The binder covers a patch of the DUF4864 domain-containing protein where helices rich in methionine lie beside more polar strands.

The target's sequence: MFRTVKIVAALVVLGTGAQAQDASIEDVITSQLQAFVDRDVAQAWEYASPMIQGMFGTPENFGLMVRTGYPMVWDNSDVQFLDRTEFQSRTRQEVQVQGPGGLFYILDYQMIETPNGWQINSVQVIPAPEVFS

The starting design, a 93-residue helical minibinder: SEEARIKANRLKNILREVKKELEEEGKEDKVDESVYDMLYIFFVNNPDAIKILKEIIEYREKVLEHEDLSPEEREETEIFVEIHKRILAALEA

Predicted starting complex, target first:
Amino acid sequence: MFRTVKIVAALVVLGTGAQAQDASIEDVITSQLQAFVDRDVAQAWEYASPMIQGMFGTPENFGLMVRTGYPMVWDNSDVQFLDRTEFQSRTRQEVQVQGPGGLFYILDYQMIETPNGWQINSVQVIPAPEVFS
Amino acid sequence: SEEARIKANRLKNILREVKKELEEEGKEDKVDESVYDMLYIFFVNNPDAIKILKEIIEYREKVLEHEDLSPEEREETEIFVEIHKRILAALEA
């Protein structure tokens, strides 16, 4: 009986945590980059938008995609925030990172605002890899 | 290698055609353009990507058949399954 009341109160406080309400675009990106460095793929997954989550299915597949395709995100350092612009109801944030081998990369983060806070909808390396059209 | 280049070029063509099909159906707003870049990178760098794609499709089809989804959840799930199925069908053709 007493344990039930404490559990409910703790869940309310933790479930509505101000962290998500106050997290800026820079905080979200920094937190995801740190989660990759910490190898906490489950945490990094929580910052990915519903579109990314739908495309890759699980935190493990998402982590595999990042580890194999975005090594400068997987092993990032020296994070510096550059230009931020709004584009057709989306916010674009450029970020410079240092990746493996000490090389610097410019990343273009497309950010969306959701009821759960800012989330990362895509990341593109500048200049973009040759793909289509 | 030459084999890797041929596989990569085929994959680029497949993703381009799936993107074109969605555009012709009026669905271009459902998927951000950069997602195709991420899919390309995933498939070209991961030998298990096709197996993973089949597993995701199978799981989400069961969700569509057996779960009570909101209208929004159902629409999102259906679109992702459709994209995955088209990519898979083209890879296996």

Every structure here, and every verdict on binding, is computed rather than measured. Each candidate carries one mutation in the binder and is compared with the parent, the best design so far. Only improvements are carried forward.

## Asp32 to Glu

Is Asp32 to Glu expected to increase affinity? No change is expected. The longer loop residue trades a salt bridge with the target's Arg90 for contact with its Met51 and a hydrogen bond to its Gln110, apparently an even exchange.

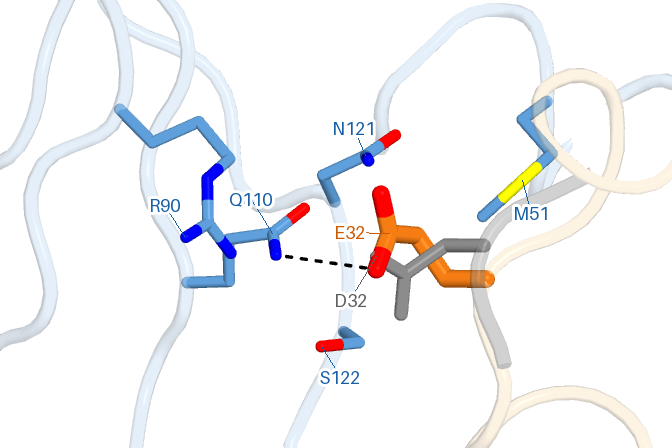
Asp32 (gray) to Glu (orange), with target Met51, Arg90 and Gln110 in blue. Here and below, any dashes link polar atoms that lie close in one sampled model; the discussion ignores those that don't recur across predictions.

## Ile56 to Asn

Is Ile56 to Asn likely to hurt the interaction? Yes, it is predicted to. On helix 3, isoleucine rests against target Phe56 and Gly57. Asparagine instead hydrogen-bonds to that phenylalanine's backbone, which probably cannot repay the lost nonpolar contact.

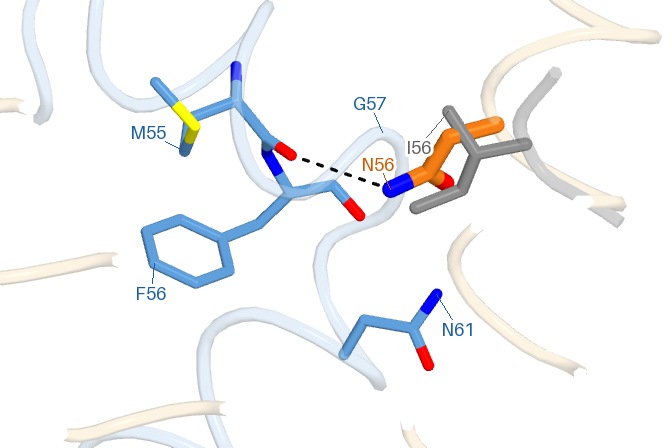
Ile56 to Asn, beside target Phe56 and Gly57.

## Asp68 to Glu

Would you call Asp68 to Glu a gain or a loss? The prediction is a wash. Neither acid makes lasting contact with the target from this loop.

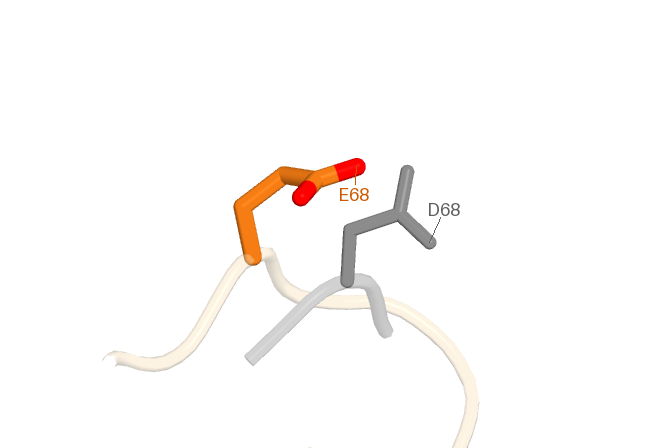
Asp68 to Glu, with no target residue nearby.

## Phe80 to Lys

How does Phe80 to Lys affect the favorability of binding? It is computed to go down. On helix 4, the ring covers target Met51, Gly54 and Met55. Lysine keeps only Gly54 of these, and new hydrogen bonds, including its own to target Pro50's backbone, seem poor compensation for leaving the methionines.

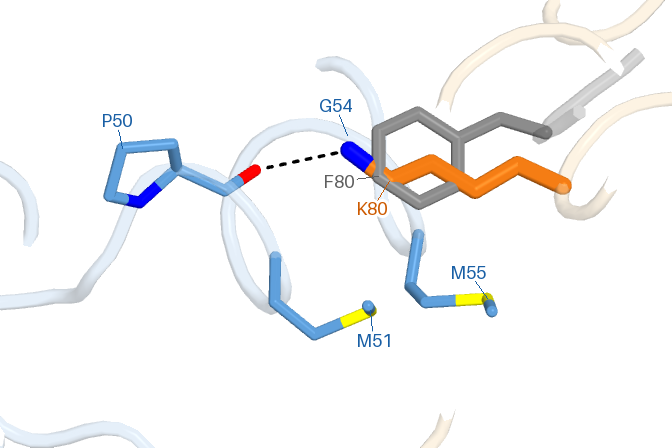
Phe80 to Lys, with target Pro50, Met51, Gly54 and Met55.

## Asn46 to Tyr

What happens to binding with Asn46 to Tyr? It is predicted to fall. Both side chains reach target Leu64 from a loop, but tyrosine loses the hydrogen bond to target Thr68, suggesting that the small amide suits this edge better.

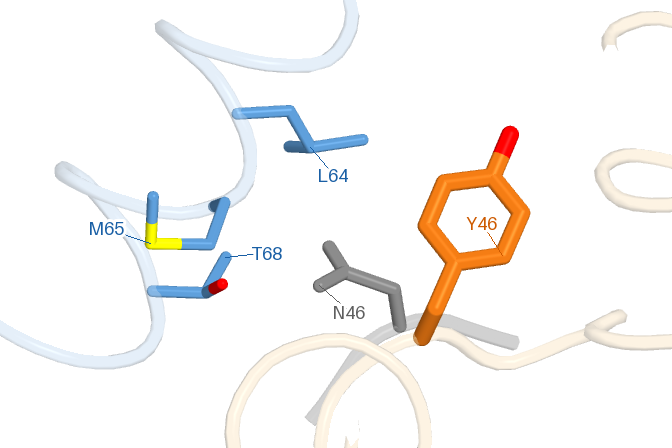
Asn46 to Tyr, near target Leu64 and Thr68.

## Ser34 to Gly

Should we expect Ser34 to Gly to increase affinity? Yes, a large increase is predicted, and this candidate becomes the parent. Serine on helix 2 hydrogen-bonds to target Ser122, whereas glycine only grazes that residue and Gln124. Elsewhere, binder Arg60 gains a hydrogen bond to target Gly54's backbone. Removing the side chain may let the helix settle more comfortably against the strand.

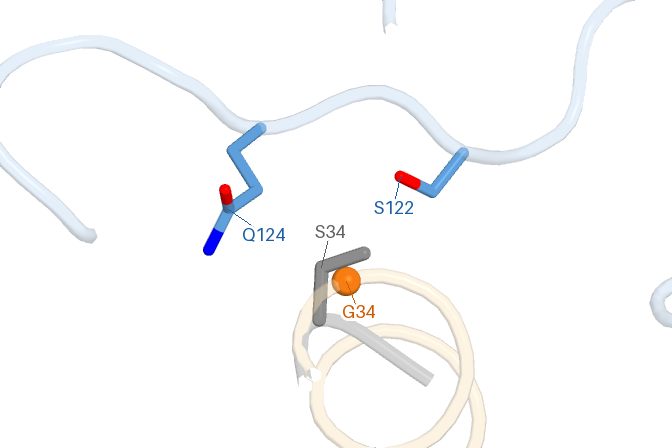
Ser34 to Gly, facing target Ser122 and Gln124.

## Arg60 to Trp

Is Arg60 to Trp likely to hurt? No, predicted binding stays about the same. From helix 3, both residues touch target Gly54 and hydrogen-bond to its backbone. The binder shifts, and the contacts it gains and loses elsewhere appear to cancel.

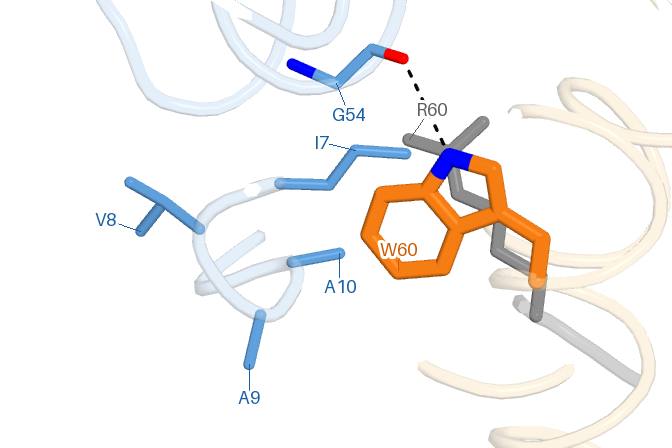
Arg60 to Trp, with the parent overlaid on the new pose, near target Gly54 and Ile7 through Ala10.

## His84 to Leu

Is His84 to Leu a gain or a loss, in your view? A large loss is predicted. Histidine on helix 4 lies against target Met55 and hydrogen-bonds to its backbone. Leucine does neither, and binder Arg60 also loses its bond to target Gly54. Even beside methionine, a greasy side chain apparently cannot replace a well-placed hydrogen-bond donor.

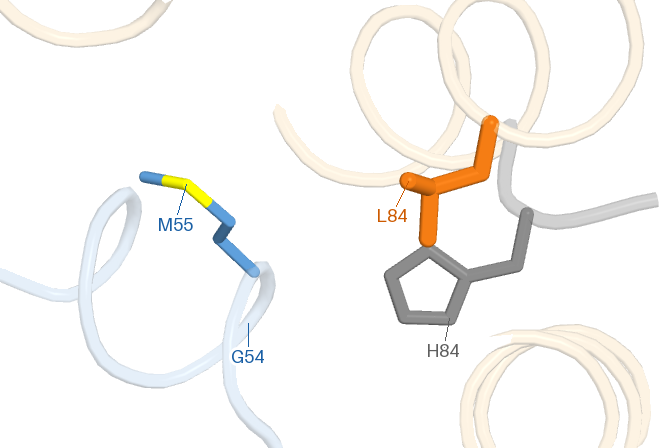
His84 to Leu, beside target Gly54 and Met55.

## Leu39 to Ile

How does Leu39 to Ile affect the favorability of binding? It drops in the model. Both isomers touch target Met55 and Phe56 from helix 2, so the contacts offer no explanation. Isoleucine's branch near the backbone may suit the helix less well.

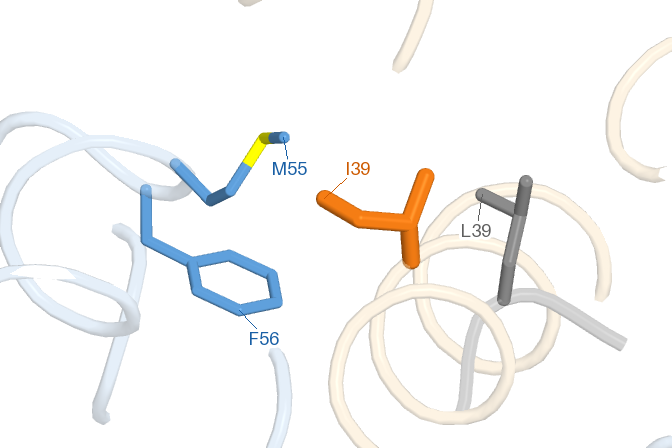
Leu39 to Ile, against target Met55 and Phe56.

## Gly34 to Tyr

What happens to binding with Gly34 to Tyr? It is predicted to fall sharply. Tyrosine hydrogen-bonds to target Asp108 and spreads over target Ser122, Val123 and Gln124. Yet binder Val35 loses target Met55, and binder Asn46 loses target Thr68. As with serine, a side chain here may gain local contacts at the expense of the overall fit.

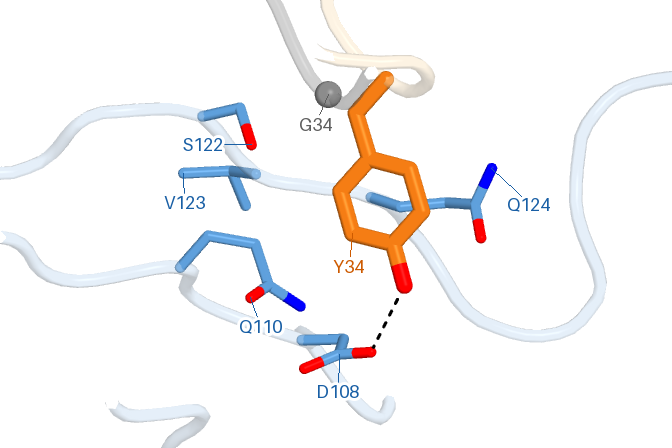
Gly34 to Tyr, with target Asp108 and Ser122 through Gln124.

## Asp29 to Val

Is Asp29 to Val expected to increase affinity? No, a large decrease is expected. This loop aspartate merely brushes target Met51, and valine finds no stable partner, so the contacts hardly explain so large an effect. Charge or loop shape may matter.

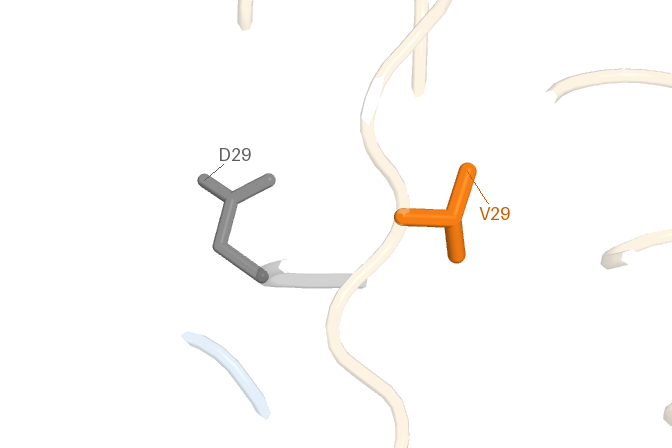
Asp29 to Val, with the parent overlaid on the new pose and no target residue nearby.

## Phe80 to Leu

Can you tell me whether Phe80 to Leu is likely to hurt? Yes, weaker binding is predicted. Leucine keeps target Gly54 and Met55 but, like lysine, misses Met51. Being nonpolar seems insufficient without the reach.

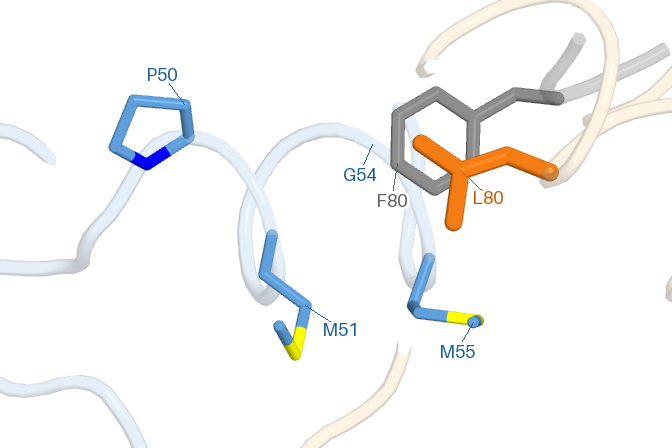
Phe80 to Leu, with target Met51, Gly54 and Met55.

## His84 to Arg

Would you call His84 to Arg a gain or a loss? The prediction is a heavy loss. Histidine holds target Met55, but with arginine the binder cannot be placed reliably, so its contacts are unknown. Arginine can donate hydrogen bonds too, but its length or charge may not fit.

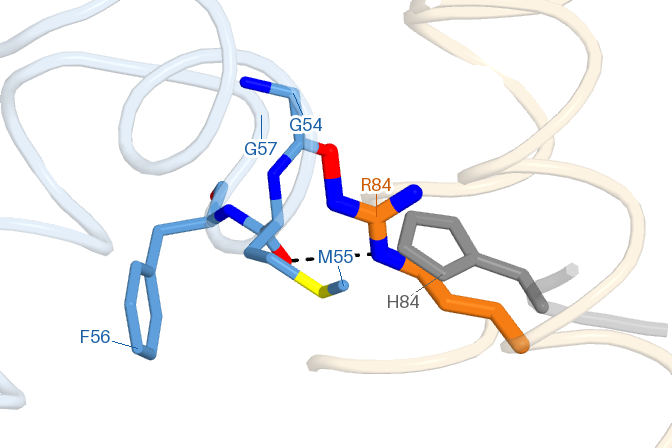
His84 to Arg, near target Gly54 through Gly57.

## Met38 to Ile

How does Met38 to Ile affect the favorability of binding? It is computed to drop steeply. From helix 2, methionine reaches among target Ile52, Phe56, Met65, Tyr70 and Ser122. The shorter, branched isoleucine loses Ile52, probably leaving this largely nonpolar pocket underfilled.

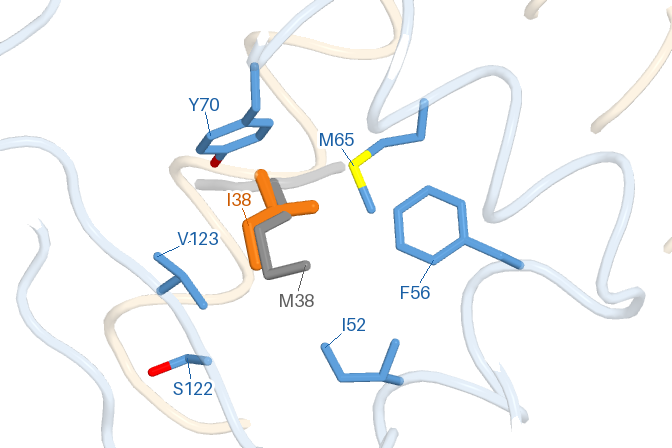
Met38 to Ile, among target Ile52, Phe56, Met65 and Tyr70.

## Met38 to Gln

What happens to binding with Met38 to Gln? It is predicted to fall a long way. Glutamine is unbranched and similar in length, yet loses target Ile52 and Ser122. Burying its polar amide is probably costly, so the pocket seems to need both reach and nonpolar character.

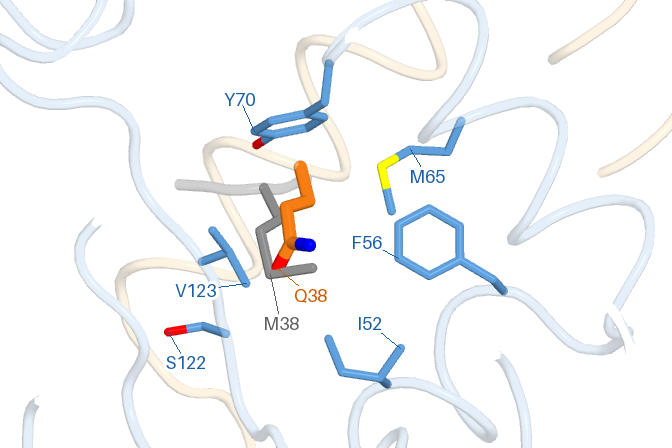
Met38 to Gln, among target Ile52, Phe56, Tyr70 and Ser122.

## Phe80 to Met

Should we expect Phe80 to Met to increase affinity? Yes, an increase is expected, and this candidate becomes the parent. Unlike lysine and leucine, methionine keeps target Met51 along with Gly54 and Met55. The binder shifts, giving up some contacts, including those with target Thr68 from its Asn45 and target Leu64 from its Asn46. In return, its Asp29, Val31 and Asp32 engage target Arg90, Met51 and Gln110, respectively. A flexible nonpolar chain may permit this adjustment while covering the same patch.

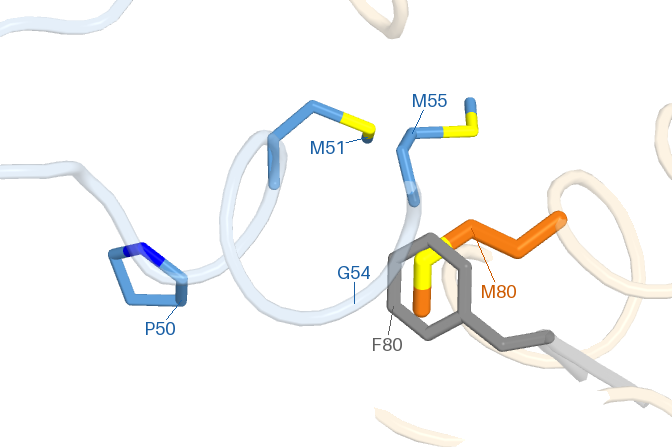
Phe80 to Met, with target Met51, Gly54 and Met55.

## Asp29 to Glu

Is Asp29 to Glu likely to hurt? No, the modelled interaction holds about steady. Both residues hydrogen-bond to target Arg90 through their own backbone, which need not depend on side-chain length. Unlike valine, glutamate also preserves the negative charge.

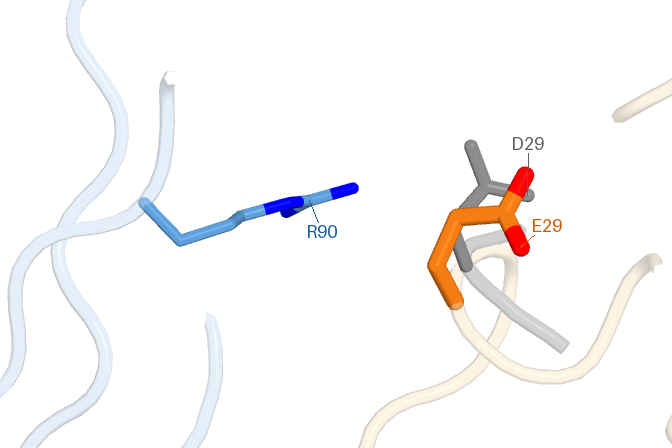
Asp29 to Glu, beside target Arg90.

## Phe42 to Glu

Is Phe42 to Glu a gain or a loss? A severe loss is predicted. The ring on helix 2 nestles among target Phe56, Asn61, Leu64 and Met65. With glutamate no dependable arrangement of the complex emerges, plausibly because a charge is unwelcome on this mostly oily surface.

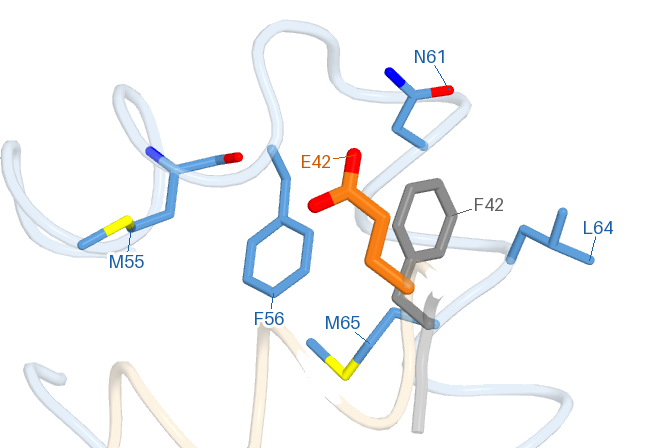
Phe42 to Glu, overlaid on the parent's pose, with target Phe56, Leu64 and Met65.

## His84 to Val

How does His84 to Val affect the favorability of binding? It is computed to drop greatly. Valine scarcely reaches target Met55, and its side chain cannot hydrogen-bond. The binder shifts, and its Val31 and Val35 lose that methionine too. Together with leucine and arginine, this suggests that histidine's shape and hydrogen bond both matter.

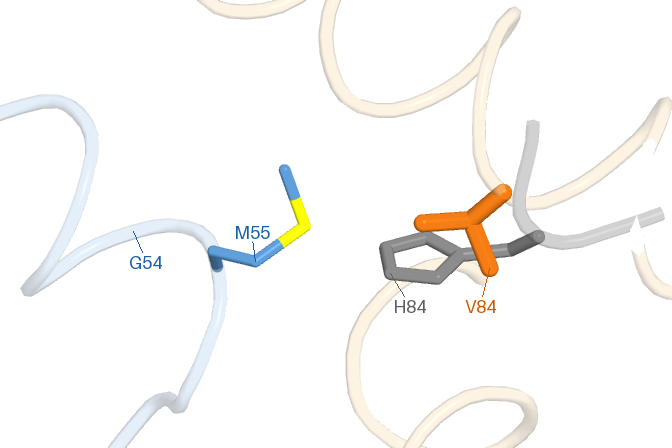
His84 to Val, beside target Gly54 and Met55.

## What the target wants

The best design carries Ser34 to Gly and Phe80 to Met. It is predicted to bind far better than the start, with a confidently modelled interface.

Its sequence: SEEARIKANRLKNILREVKKELEEEGKEDKVDEGVYDMLYIFFVNNPDAIKILKEIIEYREKVLEHEDLSPEEREETEIMVEIHKRILAALEA

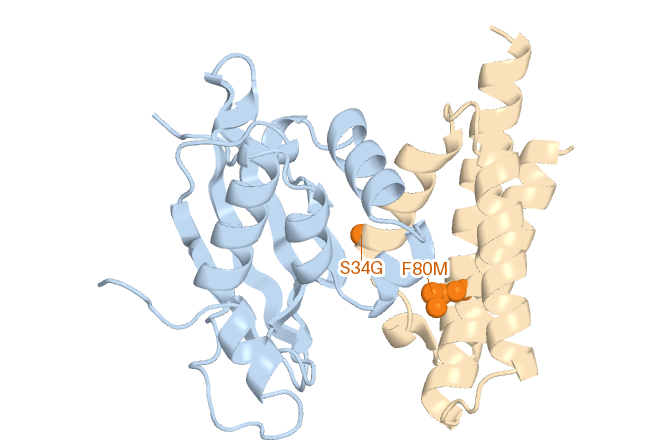
The final complex, with the target pale blue, the binder pale orange and the mutated positions 34 and 80 marked by orange spheres.

The predictions favor nonpolar coverage of the target's helical patch, around its Met51, Met55, Phe56 and Met65. On the binder, that means a long, unbranched Met38, leucine over isoleucine at 39, the ring of Phe42, a nonpolar Ile56, and methionine at 80 to span the target's Met51 and Met55. They also favor His84, bonded to the target's backbone, and glycine at 34, facing the strand.

The binder's positions 32, 60 and 68 tolerate the mutations tried, and 29 accepts either acid. The predictions discourage bulk at 34, tyrosine at 46, valine at 29, replacing His84, and putting polar or charged side chains on the nonpolar patch, even when they bring a new hydrogen bond.